Reshaping an antibody interface against a HigB family toxin

The starting design was an antibody Fv placed against a Deinococcus HigB family toxin, from a type II toxin-antitoxin system.

Target: MTRSHRRARVIARPKLNEFKEKYPEAADALDNWEDTVTSLSFSTFQELHAQINTVDLVNGVHLVFNIMGNRYRLITGVYWGHPAIYLKEFFTHKEYDQWSAEQRTDRAKKAAKGTKKGGK

Starting design: VH: DVQLVESGGGLVQPGGSRKLSCAASGFTFSKRGMHWVRQAPEKGLEWVAYITRSDGKAYYADTVKGRFTISRDNPKNTLFLQMTSLRSEDTAMYYCARTFLDGLFSPYGMDVWGAGTTVTVSS VL: DIQLTQSPASLAVSLGQRVTISCRASESVTEAGVKLLQWYQQKPGQPPKLLIYAASNLASGVPARFSGSGSGTDFSLNIHPVEEDDIAMYFCQQFYKLPYTFGGGTKLEIK

Co-folded model of the target and the binder:
Amino acid sequence: MTRSHRRARVIARPKLNEFKEKYPEAADALDNWEDTVTSLSFSTFQELHAQINTVDLVNGVHLVFNIMGNRYRLITGVYWGHPAIYLKEFFTHKEYDQWSAEQRTDRAKKAAKGTKKGGK
Amino acid sequence: DVQLVESGGGLVQPGGSRKLSCAASGFTFSKRGMHWVRQAPEKGLEWVAYITRSDGKAYYADTVKGRFTISRDNPKNTLFLQMTSLRSEDTAMYYCARTFLDGLFSPYGMDVWGAGTTVTVSS
Amino acid sequence: DIQLTQSPASLAVSLGQRVTISCRASESVTEAGVKLLQWYQQKPGQPPKLLIYAASNLASGVPARFSGSGSGTDFSLNIHPVEEDDIAMYFCQQFYKLPYTFGGGTKLEIK
């Protein structure tokens, strides 16, 4: 198979630097992560997962990477076209569990509001 | 062969300065974080400094902060430790060491160490 | 700073015996099952050598008679059977948070 797909871009470096300052112990791991993903070509989640088997696709819109095993979660957005990975959040496992629970609650509130609006 | 070779040690007066070098070979130097660790005569190991692989972010033990500067020249595969305001308690064997990387994103300690270079601070 | 306390400070054993070296951290170095505790061997006149990483994983080329265990604040290095080549200092090291710290060391001698 040819490598005709463009390599991934990470957007943006200032955000990555913020994450490295937040958790200095993860700085090398995050740099290794950036080097790894920017060396890859992919256009689907299946192609990405074949190359990094610990990545998850959450709610169809977020790529979530494990950094230093289960210790940290790197939350990103993805645009499949070129592809581009957008840095969003960097959490400990505990912080991620809390953030994930808040996302479920917000979705439940929106669904309930939509159901009420569509009632009758 | 993966190898780290320190140089630049020697005898120095209190208050003096000294720059240590660590030459790396056998691996892609620019892809690994690096450390300096010291060991006073007949004592244990003390972590001194750490520098990240690419952006040169540096971290120091409180015992050396403000006096020592870790730096790297990735094109030349060389790590440095600039020491100033040296004290007798800085007398030690100084090792450079490479961050151990297990898999893609999991650094755990230090897998390759140099043989060390001795700094002796004495009047 | 995370202090690491090793015990014993020294010991002498006969060839073939079992040695257990303890490392206790002043606060947990384990998070979400990730154990940021390493063991190093330093033979006389040599630099340290990585033996065990992440509490229990053998570094490359390390013989299976070395093993590590533990979690949280309490960790152990086990050597069985002890061989003459094992005469060395042994250090634990945490890689959980900066500044990284080492234990005080344990000297192993053969009777």

All structures and binding effects described here came from computation, not experiment. Antibody residues are marked HC (heavy chain) or LC (light chain) and numbered sequentially along each chain; unmarked residues belong to the target.

CDR-H2 lay along a charged helical surface, pairing HC Arg53 with Asp35, HC Asp55 with Lys20 and HC Lys57 with Glu21. From CDR-H3, HC Phe105 packed among Asn32, Trp33, Thr36, Ile52 and Ile67. The light chain covered Pro24, Glu25 and the loop around Arg71. This design was the first reference, the best so far, on which mutants were built and against which they were judged.

1. The first mutant was HC Arg53His + HC Leu104Glu. Besides its salt bridge, the arginine had contacted Asp28, Asp31 and Asn32, while the leucine only grazed Asn32 and Thr36. The pair was predicted to be severely damaging and was dropped. No reliable pose emerged, so the new contacts are unknown. Removing a positive charge and adding a negative one may have been a poor match for this acidic helix.

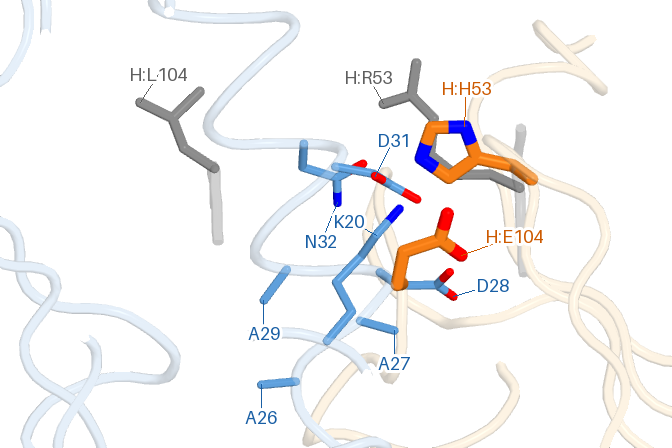
HC Arg53His + HC Leu104Glu, overlaid on the earlier pose near Asp28, Asp31 and Asn32, with old side chains gray, new ones orange and target residues blue. These views use one predicted model apiece and draw its polar contacts as dashes; only those that persist from model to model count as bonds in the text.

2. In LC Val34Thr + LC Leu36Phe, the valine had rested against Asn70 and Arg71, and the leucine had hardly reached Met68 and Arg71. The result was computed to be favorable and became the reference. The threonine touched Gly69 and hydrogen-bonded to the Asn70 backbone, while the phenylalanine packed against Met68 and Arg71. Either the added hydroxyl or the broader ring could explain the gain.

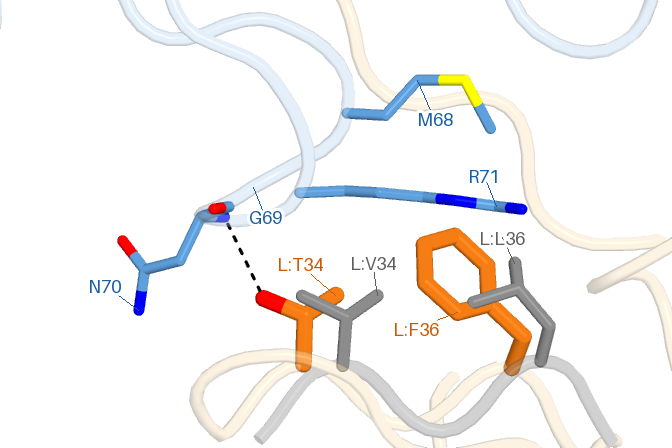
LC Val34Thr + LC Leu36Phe beside Met68, Gly69, Asn70 and Arg71.

3. HC Phe105Tyr + LC Thr34Asn altered the ring tucked beside Trp33, whose backbone bonded to Met68, and the threonine that bonded to Asn70. These swaps were predicted to weaken binding and were not kept. The tyrosine reached the Asn66 backbone but gave up Thr36, Ile52 and the Met68 bond. HC Ser106 lost a bond to Gly69, and the asparagine made none to Asn70. Losing these backbone attachments probably outweighed the new bond.

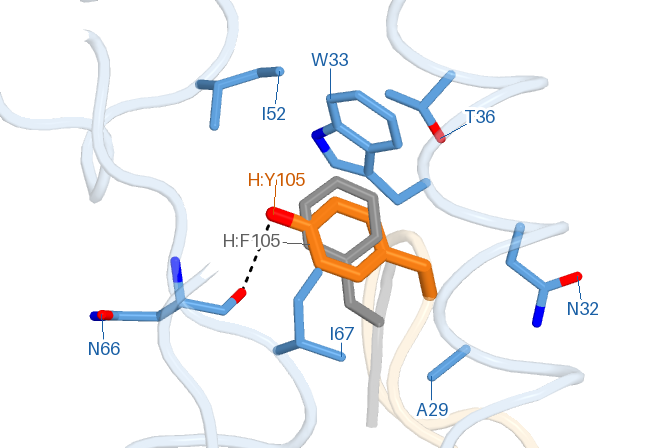
HC Phe105Tyr among Asn32, Trp33, Thr36, Ile52, Asn66 and Ile67.

4. Next came LC Phe36Met + LC Tyr100His, replacing the ring against Met68 and Arg71 and a tyrosine at the fringe of Glu25. A predicted loss left the reference in place. The methionine touched only Met68, the histidine remained marginal, and LC Leu98 let go of Glu25. A flexible chain may cover Arg71 less well than a flat ring, though either swap could have been responsible.

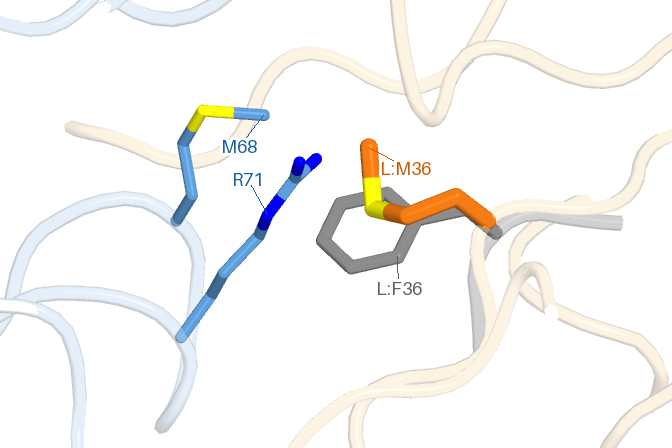
LC Phe36Met next to Met68 and Arg71.

5. Before LC Ala32Gly + LC Tyr96Phe, the alanine had touched Asn70 and His93, and the tyrosine had lain against Arg71. This mutant was predicted to be advantageous and took over as the reference. Both positions kept their backbone hydrogen bonds, to Asn70 and Arg71 respectively, and the ring stayed on Arg71. LC Glu31 exchanged its Arg71 salt bridge for contact with His93 and a bond to the Lys94 backbone. Removing the methyl group may have let CDR-L1 settle differently.

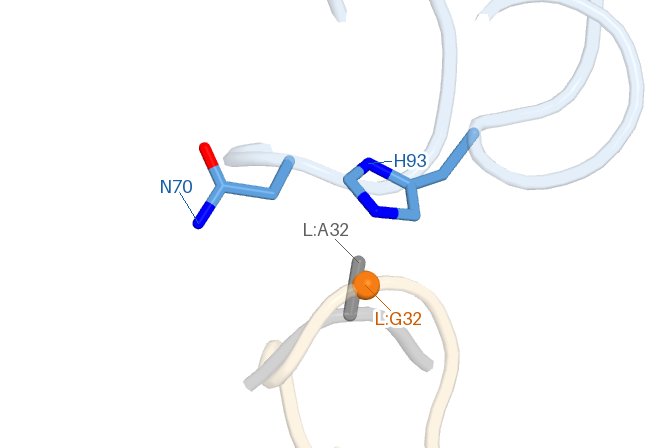
LC Ala32Gly near Asn70 and His93.

6. HC Thr52Met + LC Leu98Val changed a threonine that skimmed Ala27 and Asp28 and a leucine that held Glu25 by packing and a backbone bond. The combination was computed to be unfavorable and was set aside. The methionine gained Ala27, but the valine made no lasting contact, and LC Glu31 lost its Lys94 bond. Valine was perhaps too short to hold Glu25.

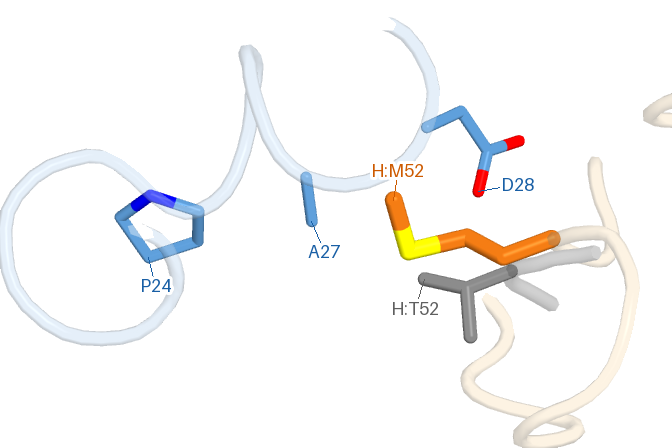
HC Thr52Met facing Pro24, Ala27 and Asp28.

7. HC Phe105Tyr + LC Thr34His again paired the ring beside Trp33 with the threonine bonded to Asn70. The predicted loss was large, and the reference stood. The histidine kept the Asn70 bond and packed on Gly69 and Asn70, yet the heavy-chain bonds to Met68 and Gly69 vanished again. That repetition suggests the tyrosine hydroxyl displaced CDR-H3, although this swap was never tested alone.

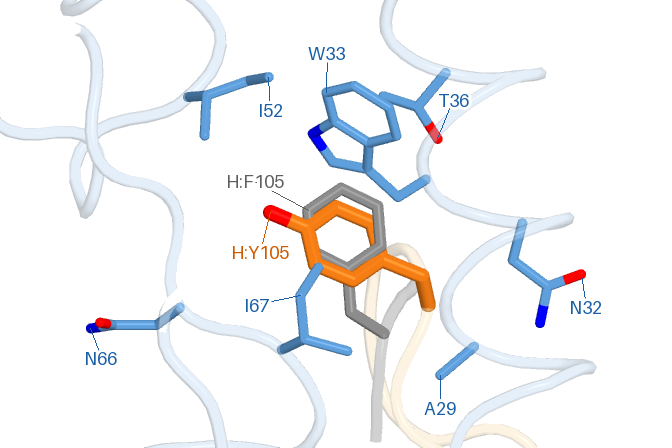
HC Phe105Tyr with Asn32, Trp33, Thr36 and Ile67 around it.

8. HC Pro107Tyr + LC Gly32Gln enlarged a proline that touched Met68 and a glycine whose backbone bonded to Asn70. The swaps were predicted to be tolerated, with essentially no change, and were not adopted. The tyrosine added Asp28 and Ala29, and the glutamine packed against Asn70 and His93. Meanwhile LC Glu31 lost its His93 packing and Lys94 bond, and HC Arg53 its Asn32 bond, so gains and losses plausibly cancelled.

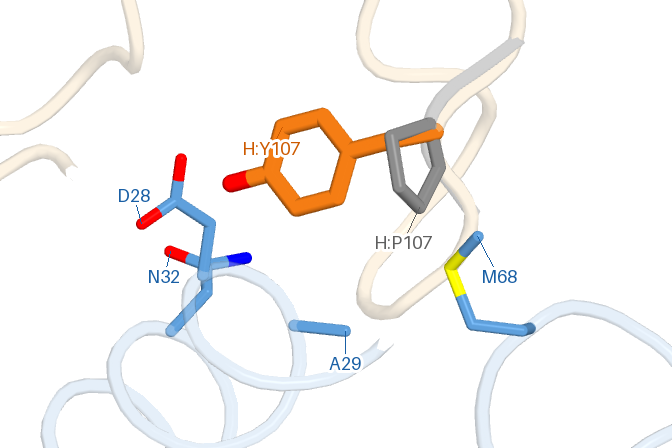
HC Pro107Tyr near Asp28, Ala29, Asn32 and Met68.

9. In LC Glu31Tyr + LC Leu98Lys, the glutamate had packed on Arg71 and His93 and bonded to the backbone of His93 and Lys94; the leucine had held Glu25. Binding was predicted to weaken sharply, and the mutant was discarded. The tyrosine kept the packing without the bonds, and the lysine scarcely met Glu25 despite its opposite charge. Two light-chain anchors had apparently loosened at once.

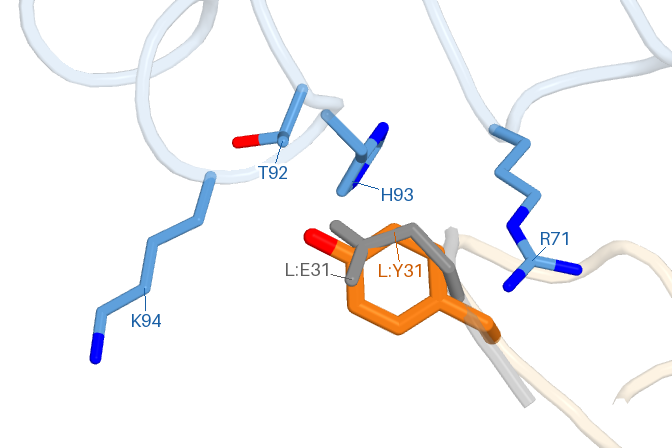
LC Glu31Tyr beside Arg71, Thr92, His93 and Lys94.

10. HC Gly33Asn + HC Asp55Gln replaced a glycine just within reach of Asp28 and the aspartate paired with Lys20. This was computed to be strongly unfavorable and went no further. The asparagine bonded to Asp28, but HC Tyr50 and HC Arg53 lost their bonds to it, and the glutamine merely brushed Asn17. Crowding at Asp28 and the missing salt bridge are both likely contributors.

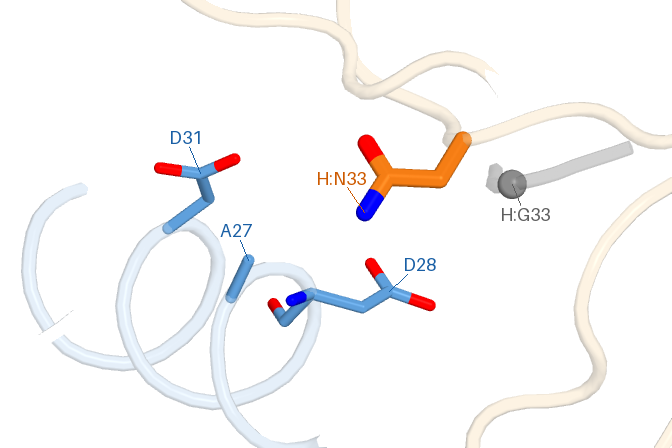
HC Gly33Asn by Ala27, Asp28 and Asp31.

11. HC Arg53Ser + LC Phe96Ile removed the arginine stretching from Asp28 to Asp35 and the ring on Arg71. A large predicted loss ruled the pair out. The serine bonded to Asp28 and Asp31 but missed Asn32 and Asp35, the latter now paired with HC Lys31. The isoleucine retained only the backbone bond to Arg71. Both replacements probably covered too little surface.

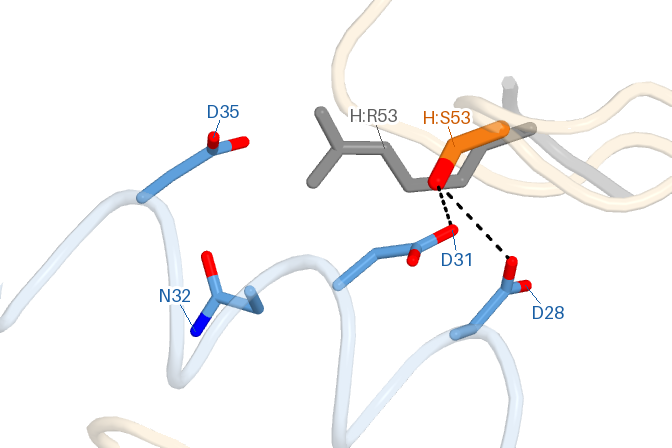
HC Arg53Ser opposite Asp28, Asp31, Asn32 and Asp35.

12. HC Pro107Val + LC Leu98Ile changed the proline against Met68 and the leucine on Glu25. The mutant was predicted to strengthen binding and became the reference. Both new residues preserved the old contacts, and HC Leu101 now packed against Asn32. A subtly better fit is possible, but the contacts do not clearly explain the gain.

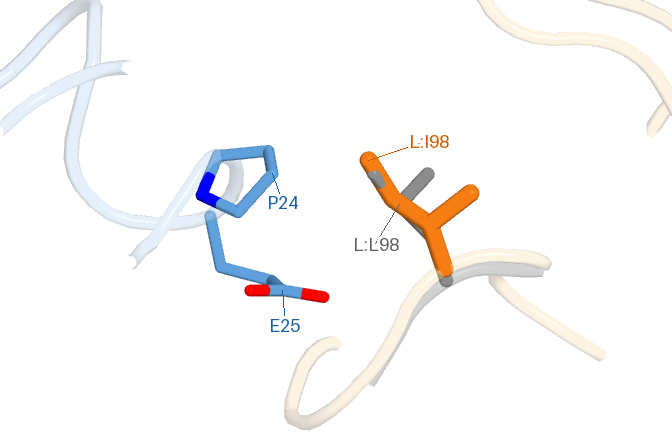
LC Leu98Ile next to Pro24 and Glu25.

13. HC Arg53Tyr + HC Val107Pro exchanged the arginine paired with Asp35 and restored proline where valine had touched Met68. The pair was predicted to be damaging and was not retained. The tyrosine hydrogen-bonded to Asp35 and the backbone of Asp31 and Asn32, while the proline touched Asp28, Ala29 and Met68. HC Leu101 lost Asn32, and HC Ser106 its Gly69 bond. Neutral bonds may not replace arginine's charge, though the reversal could also have contributed.

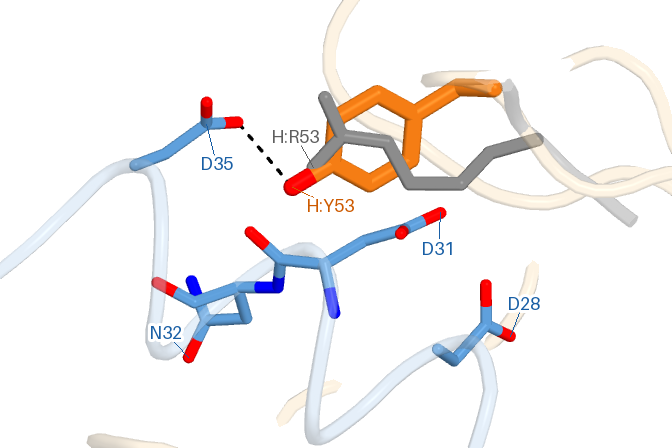
HC Arg53Tyr along Asp28, Asp31, Asn32 and Asp35.

14. HC Arg53Gln + LC Tyr100Asp altered the same arginine, with its contacts from Asp28 to Asp35, and a tyrosine packed on Glu25. The outcome was computed to be unfavorable, so the reference stayed. The glutamine kept Asp28 and Asp31 but lost Asn32 and Asp35, and the aspartate found no stable partner. HC Lys31 again paired with Asp35, but the shift toward negative charge likely suited this acidic surface poorly.

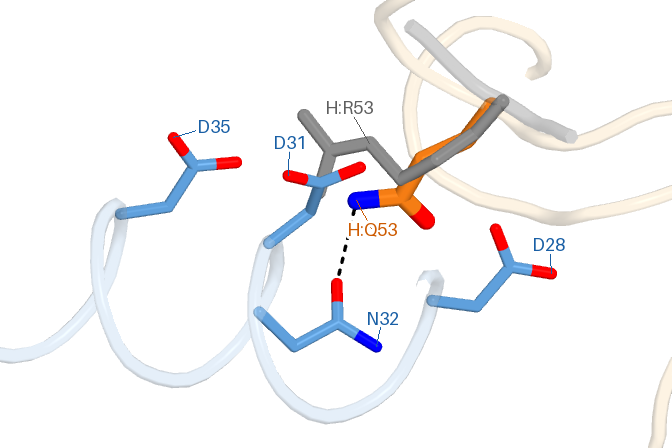
HC Arg53Gln near Asp28, Asp31, Asn32 and Asp35.

The best design overall was mutant 12, carrying HC Pro107Val + LC Ala32Gly + LC Val34Thr + LC Leu36Phe + LC Tyr96Phe + LC Leu98Ile. Its interface was confidently modelled, and its predicted gain over the start was large.

Final design: VH: DVQLVESGGGLVQPGGSRKLSCAASGFTFSKRGMHWVRQAPEKGLEWVAYITRSDGKAYYADTVKGRFTISRDNPKNTLFLQMTSLRSEDTAMYYCARTFLDGLFSVYGMDVWGAGTTVTVSS VL: DIQLTQSPASLAVSLGQRVTISCRASESVTEGGTKFLQWYQQKPGQPPKLLIYAASNLASGVPARFSGSGSGTDFSLNIHPVEEDDIAMYFCQQFFKIPYTFGGGTKLEIK

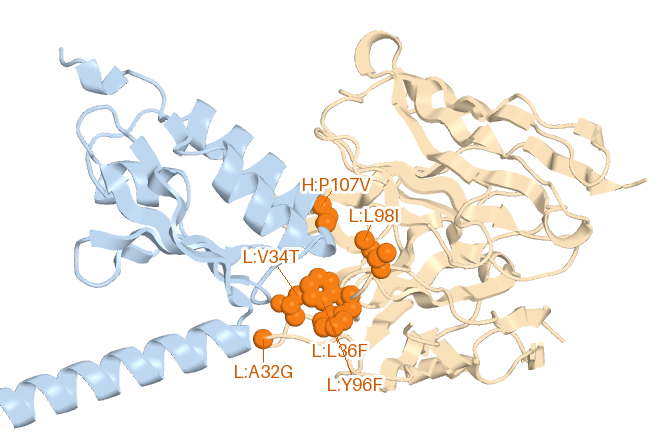
The whole final complex, with the target pale blue, the binder pale orange and side chains that differ from the start as orange spheres.

Because swaps came in pairs, preferences at single positions remain inferences. Along the charged helical surface, the predictions favor arginine at HC 53 for Asp35, aspartate at HC 55 for Lys20, and glycine at HC 33 to leave room at Asp28. In CDR-H3 they favor phenylalanine at HC 105 beside Trp33, with the heavy-chain bonds to the Met68 and Gly69 backbone intact. HC 107 appeared more permissive, with valine in the best design.

In the light chain, the predictions favor aromatic rings at LC 36 and LC 96 against Arg71, glycine at LC 32 and threonine at LC 34 along Asn70, and glutamate at LC 31 for the Lys94 backbone. Glu25 was best served by isoleucine at LC 98 with tyrosine at LC 100. They disfavor tyrosine at HC 105, valine or lysine at LC 98, added negative charge near the acidic helix, and new contacts bought at the expense of existing backbone hydrogen bonds.